A nanobody against the twitching motility protein PilT

The starting design was a nanobody that lay across a helical surface of its target, the twitching motility protein PilT, and reached into the adjoining loops. All structures and outcomes were computed, not measured. Numbering is sequential along each chain, rather than by an antibody scheme.

Target sequence: MVIVALDTNALMVPVELEIRIFEELELLLPSPEFVIPEPVLQELSSLKHGKGVASRAARVGLDLAKMRCKIIKTENAAADESFLELSYTSQIDYVVTNDLSLRDRLLGTGIPVVGVRGQNTLHIMEP

Starting nanobody: QVQLVESGGGLVQAGGSLRLSCAASGFTSNILYFGWYRQAPGKEREFVAAITAPEGATYYADSVKGRFTISRDNAKNTVYLQMNSLKPEDTAVYYCAVKPKNSRTNPRRALYWGQGTQVTVSS

Here is the predicted structure of the unmutated complex.
């Protein structure tokens, strides 16, 4: 069993893609348990207030977080810093993100990062 | 063969300073980062600070930001924790930790730990 944390963008894609990403993670990783840090939940909550595509994606992302993920409290209020906190405190095994800056920082803490390539293909970058 | 030796702990009055040192030896692979953790009586061990070995990037727990500074001596595999403006709640055993690259037993979670050094901050 491994603990897999997802960033905000991974949760904001259309429902079909998010179902595929969770299905793909379950195939790729040994018995994954999905988590998000509380600041990611706050980012989604902040984005849902409005009109248009971004707010609709945030509302869907919140529903998926509640349905598929456990929420982890963190001391840091910034989302990127919360992932580093969870890594240094040994609470997560993988992070799902396409953010290159966050990826490089996380690899430096010794955990692998999962990215999404075109056609929803997942790849693992090892530290 | 792997050794982590902490030093520099002691008793200090609130508002004072201490400098902890950790000498690492016996590692056969590159080190990813050095870390400081602490454990107060009856509490779980908590993260304090980390420094990455190649780049020297630092990260701090919110409770110590602005008061503690982690640094390293590249030539000696020695890491330091400068602790300023100490508070009674900083009282704990402080542990040095090392994350090596390519740990074979548990590559995502393999930390090597020192024996710890006591820091006591009196009010």

The binder's Tyr33, Phe47, Ala50 and Tyr59 gathered around the target's Tyr88, whose backbone was hydrogen bonded to framework Tyr37. In CDR3, Arg108 rested against the target's Asp93, Tyr94 and Pro112. Each trial was built on, and compared with, the best design so far, called the reference.

In the first trial, when tyrosine 59 to alanine, lysine 99 to glutamate and arginine 109 to glutamate were applied, predicted binding weakened. The variant could not be placed reliably. In CDR2, Tyr59 had hydrogen bonded to the target's Asn76 and Glu81 backbone and covered Leu84, Glu85 and Tyr88, which alanine could hardly do. The CDR3 charge reversals may also have contributed, since Arg109 had lain near the target's acidic Asp93.

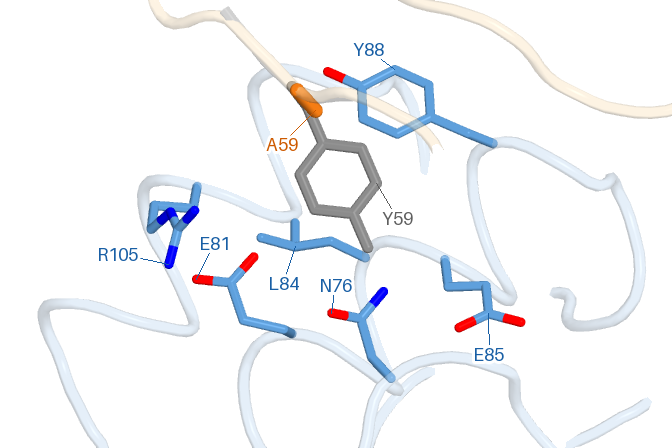
Tyrosine 59 to alanine on the earlier pose near target Asn76, Glu81 and Tyr88, with the old side chain gray, the new one orange and target residues blue. Each close-up shows one of several predicted models, with close polar atoms joined by dashes; the text follows the consensus of the predictions, so the two can differ.

Tyrosine 33 to leucine in CDR1 and threonine 52 to alanine in CDR2 next modified the binder, and its predicted affinity fell. Tyr33 had leaned on the target's Tyr88 and Thr109, while Thr52 had grazed Tyr88. No dependable pose emerged, and neither substitution could be singled out.

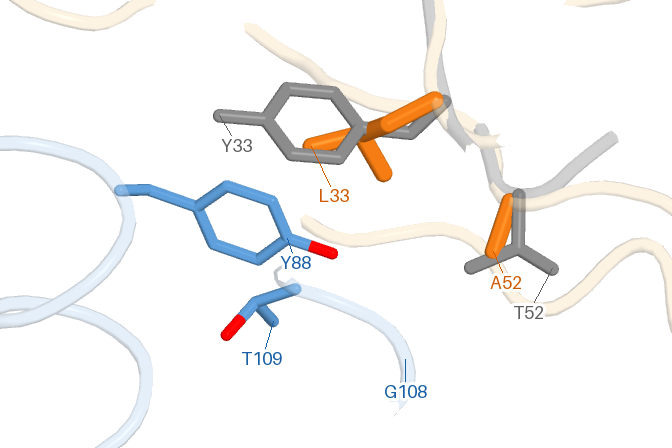
Tyrosine 33 to leucine and threonine 52 to alanine on the earlier pose, beside target Tyr88 and Thr109.

Against the reference, leucine 32 to glycine was predicted to give a poorer binder. This CDR1 leucine had only brushed the target's Gly108 and Gly110. The variant's placement was uncertain, but glycine may have removed a useful nonpolar surface or loosened the loop.

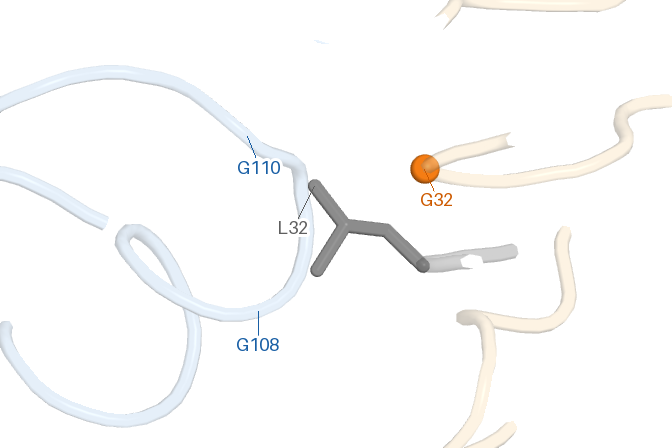
Leucine 32 to glycine, with target Gly108 and Gly110.

The alanine 50 to valine variant had a looser modelled hold than the reference. Ala50 in CDR2 had sat against the target's Tyr88 ring, perhaps leaving no room for a branched side chain, though no reliable pose confirmed this.

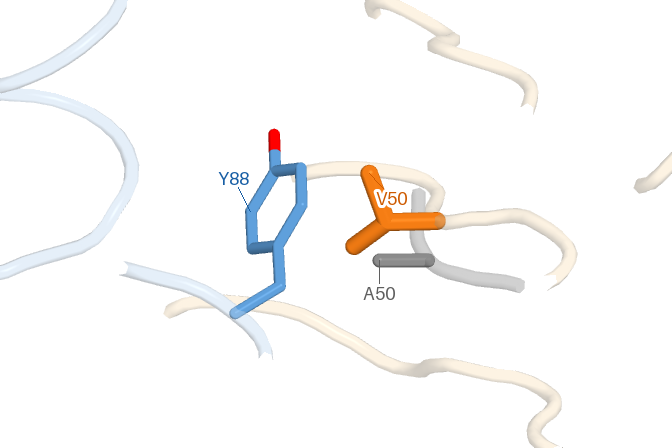
Alanine 50 to valine, with target Tyr88.

Following tyrosine 33 to lysine, predicted binding was reduced. The complex was ill-defined, but a charged amine was plausibly a poor replacement for a ring nestled against the target's uncharged Tyr88 and Thr109.

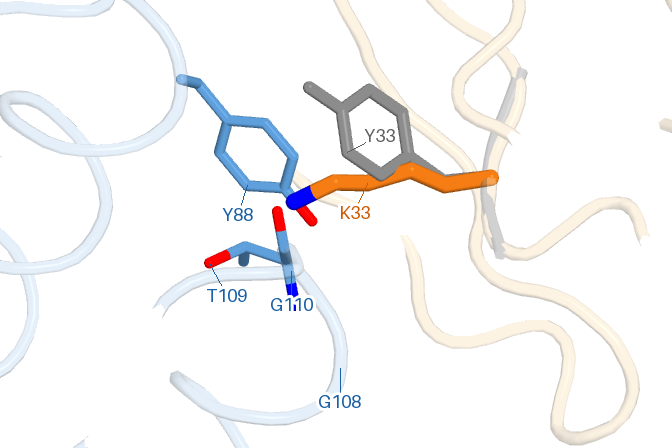
Tyrosine 33 to lysine on the earlier pose, near target Tyr88 and Thr109.

When alanine 50 to serine was applied, computed binding weakened. Again no pose was convincing. Serine added only a hydroxyl beside the target's Tyr88, so this position seemed sensitive to polarity as well as bulk.

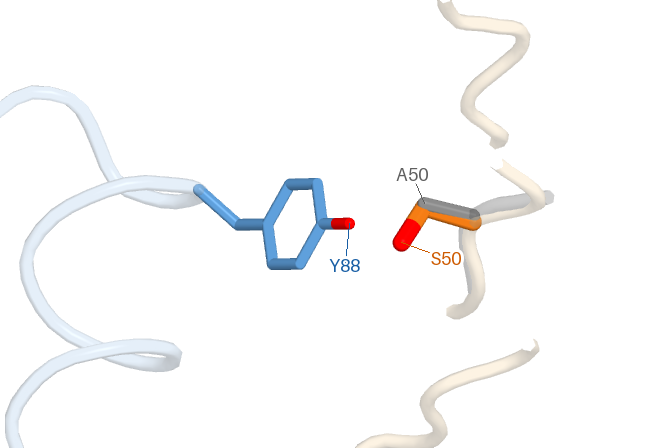
Alanine 50 to serine on the earlier pose, beside target Tyr88.

The next trial combined threonine 52 to valine, arginine 104 to glycine and arginine 109 to glutamate, and predicted affinity fell. Thr52 had skimmed the target's Tyr88, Arg104 had no lasting contact, and Arg109 had grazed Ser90, Ile92 and Asp93. Repulsion between the new glutamate and Asp93 was conceivable, but the variant had no trustworthy pose in which to check it.

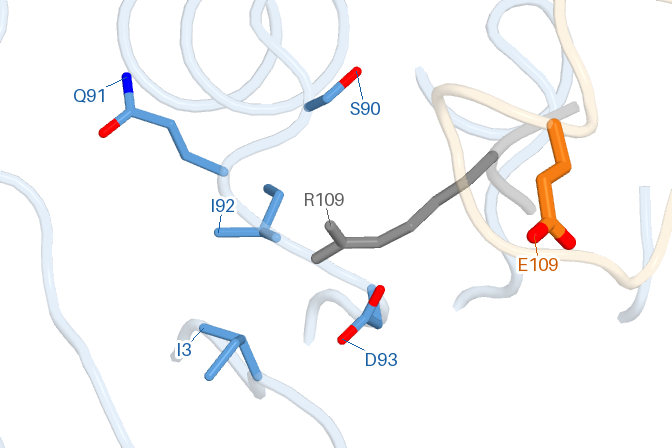
Arginine 109 to glutamate on the earlier pose, near target Ser90, Ile92 and Asp93.

Together, leucine 32 to threonine, alanine 50 to phenylalanine and lysine 101 to valine were predicted to give a poorer binder. Leu32 had lain lightly on the target's glycines, and Lys101 in CDR3 had no regular partner. Phenylalanine may have crowded the target's Tyr88, although the placement was doubtful and the effects inseparable.

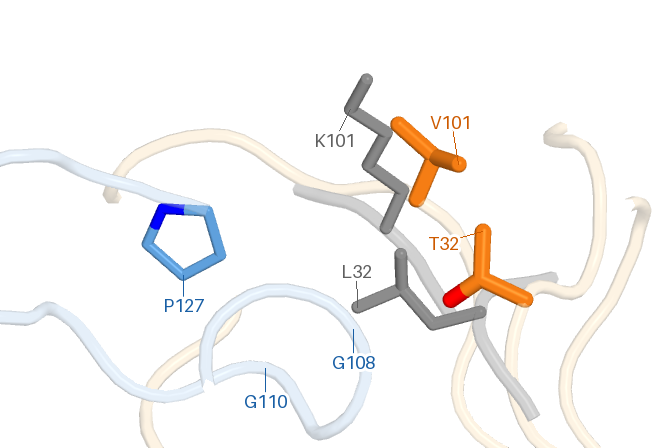
Leucine 32 to threonine and lysine 101 to valine on the earlier pose, with target Gly108, Gly110 and Pro127.

Judged against the reference, the lysine 99 to histidine variant had a firmer predicted hold. Lys99 had only skirted the target's Thr109 and Gly110, whereas histidine settled against Gly110. Glycine leaves the backbone exposed, which probably suited a flat ring. This variant became the reference.

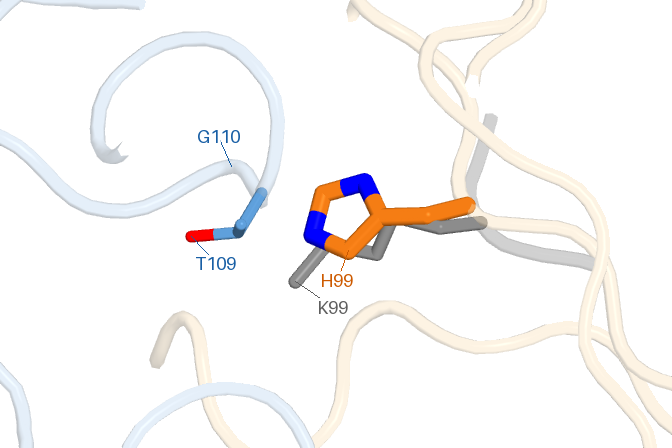
Lysine 99 to histidine, with target Thr109 and Gly110.

Following proline 54 to serine, lysine 101 to arginine and asparagine 106 to leucine, predicted binding was greatly reduced. Pro54 in CDR2 had no persistent contact, while in CDR3 Lys101 had brushed the target's Pro127 and Asn106 its Asp93. The variant could not be positioned with confidence, and these faint contacts did not explain so large a loss.

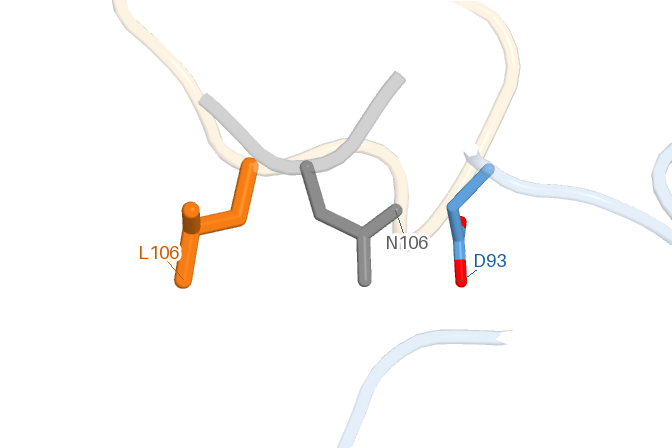
Asparagine 106 to leucine on the earlier pose, beside target Asp93.

When asparagine 30 to serine, histidine 99 to arginine and lysine 101 to arginine were applied, modelled binding weakened. Position 30 in CDR1 had no steady contact before or after. Arg99 kept the contact with the target's Gly110 and added hydrogen bonds to Ser90 and the Thr109 backbone, while Arg101 bonded to the Pro127 backbone. However, the binder shifted, parting its Tyr33 from Thr109, Ala50 from Tyr88 and Tyr59 from the Glu81 backbone. The new bonds apparently did not compensate, and His99 stayed in the reference.

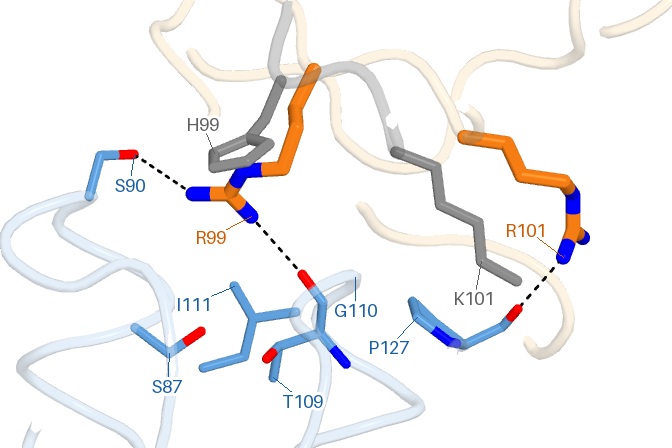
Histidine 99 and lysine 101 to arginine near target Ser90, Thr109 and Pro127, with the old binder laid onto the new pose.

With asparagine 106 to leucine and leucine 111 to aspartate, both in CDR3, predicted affinity fell sharply. Asn106 had been at the edge of the target's Asp93, and Leu111 had no stable contact. No credible pose was found, and the earlier contacts did not account for the decline.

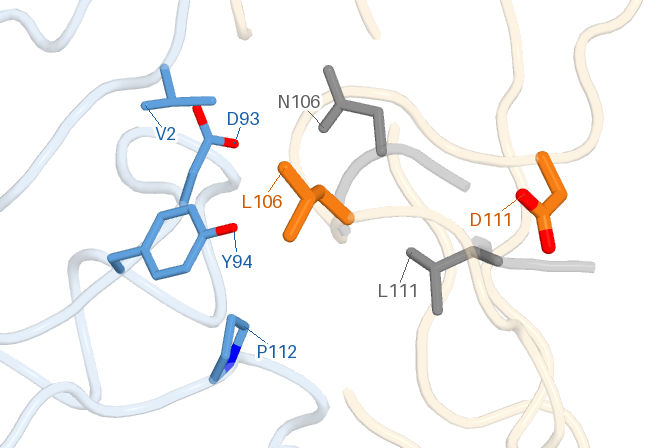
Asparagine 106 to leucine and leucine 111 to aspartate, with target Val2, Asp93 and Tyr94.

Tyrosine 33 to leucine, histidine 99 to arginine and lysine 101 to arginine were together predicted to give a far better binder. Leu33 kept tyrosine's contacts with the target's Tyr88 and Thr109. Arg99, still against Gly110, hydrogen bonded to Ser87, Ser90 and the backbones of Ser87 and Thr109, and Arg101 bonded to the Pro127 backbone. The binder's Leu32 reached Pro127 and its Thr52 met Gly108 and Thr109, although Ala50 left Tyr88 and Tyr59 lost Leu84 and its Glu81 bond.

Arginine's long, hydrogen-donating side chain is well suited to such backbone oxygens. Yet both the arginine pair and Leu33 had appeared in poorer variants, which suggested that they depended on context, perhaps with the smaller leucine letting the arginines seat properly. All three entered the reference.

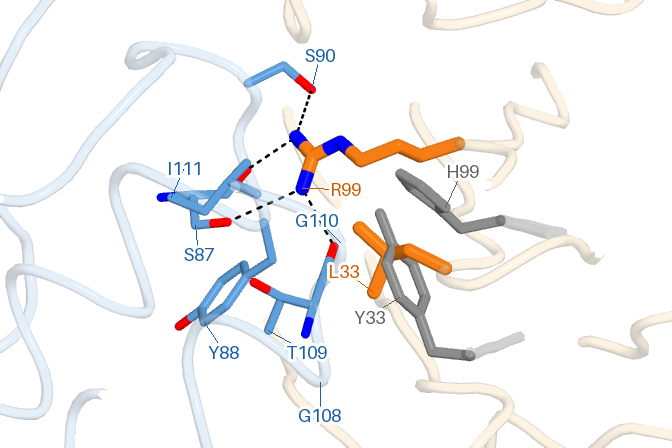
Histidine 99 to arginine and tyrosine 33 to leucine, with target Ser87, Tyr88, Ser90 and Thr109.

The variant with leucine 32 to isoleucine and asparagine 106 to leucine had a firmer modelled hold than the reference. Ile32 stayed on the target's Gly110 and exchanged Pro127 for Gly108. Where Asn106 had grazed Met1 and Asp93, leucine lay against Val2 and Asp93, a plausible nonpolar match to the valine. The binder's Arg108 gained a hydrogen bond to the Met1 backbone and Tyr59 regained Leu84, while Arg99 lost Ser90 and Gly110. Both substitutions were carried forward, though Leu106 had featured in two large losses and could not be credited alone.

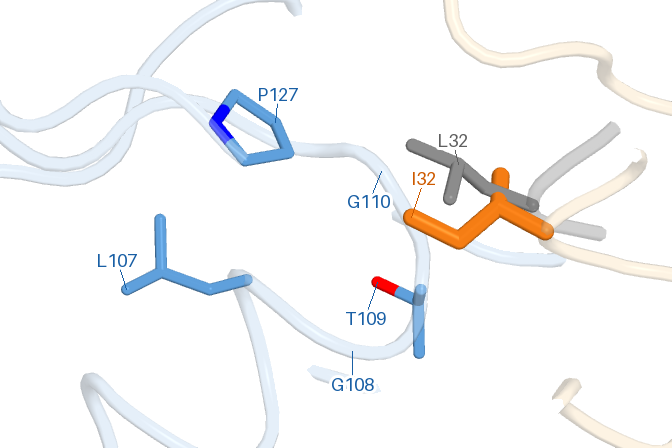
Leucine 32 to isoleucine, with target Gly108, Gly110 and Pro127.

Following threonine 52 to valine, alanine 110 to phenylalanine and leucine 111 to aspartate, predicted binding was much reduced. Position 52 moved from the target's Gly108 and Thr109 to Tyr88. In CDR3, Phe110 gained only a light touch on Ser90, which position 111 lost. Despite new contacts elsewhere, Ile32 left Gly110, Phe47 left Tyr88, and Tyr37 traded its bond to the Tyr88 backbone for one to Ser90. Disruption around the target's Tyr88 may have explained the loss.

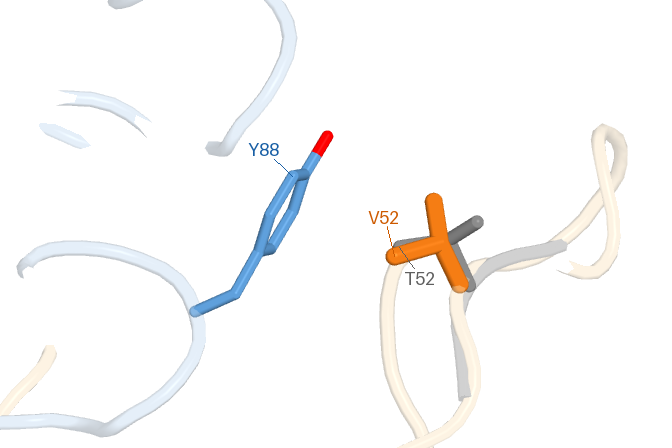
Threonine 52 to valine beside target Tyr88, with the old binder laid onto the new pose.

When threonine 52 to valine was applied alone, predicted binding weakened. Valine made only glancing contact with the target's Gly108 and Thr109, where threonine had fitted closely. Ile32 also lost Gly110, and Arg101 its bond to Pro127. As valine and threonine are similar in shape, the hydroxyl probably mattered.

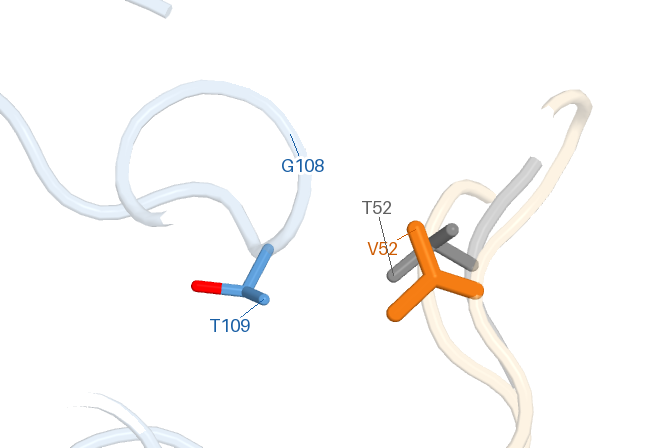
Threonine 52 to valine, with target Gly108 and Thr109.

The best design overall carried Ile32, Leu33, Arg99, Arg101 and Leu106. It had a confidently modelled interface and was predicted to bind far better than the start.

Final nanobody: QVQLVESGGGLVQAGGSLRLSCAASGFTSNIILFGWYRQAPGKEREFVAAITAPEGATYYADSVKGRFTISRDNAKNTVYLQMNSLKPEDTAVYYCAVRPRNSRTLPRRALYWGQGTQVTVSS

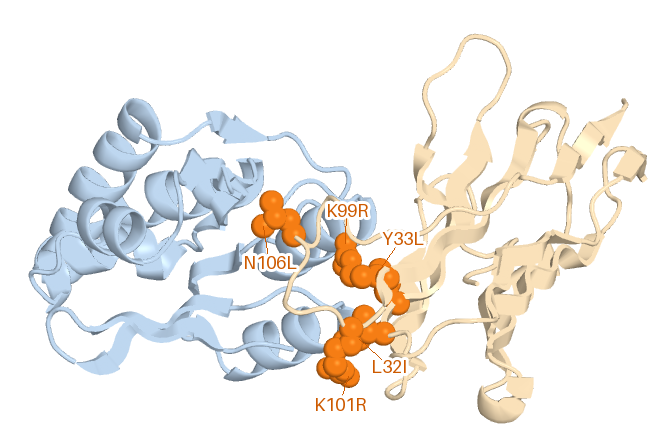
The final complex, with the target pale blue, the binder pale orange and side chains that differ from the start as orange spheres.

The predictions favored a binder that surrounded the target's helical Tyr88 with nonpolar and aromatic side chains, namely Leu33, Phe47 and Tyr59, while Tyr37 hydrogen bonded to its backbone. The target's stretch from Gly108 to Gly110 suited close contact from the binder's aliphatic Ile32 and small, polar Thr52. Alongside Leu33, arginines were favored at 99, for the target's Ser87 and Thr109, and at 101, for the Pro127 backbone. Around the target's Asp93, the final model placed Arg108 in a salt bridge, Pro107 against the same residue and Leu106 beside Val2.

The predictions disfavored glycine at binder position 32, lysine at 33, valine or serine at 50, and valine at 52. Every variant that added an acidic residue to CDR3 also fared worse, though always in the company of other substitutions.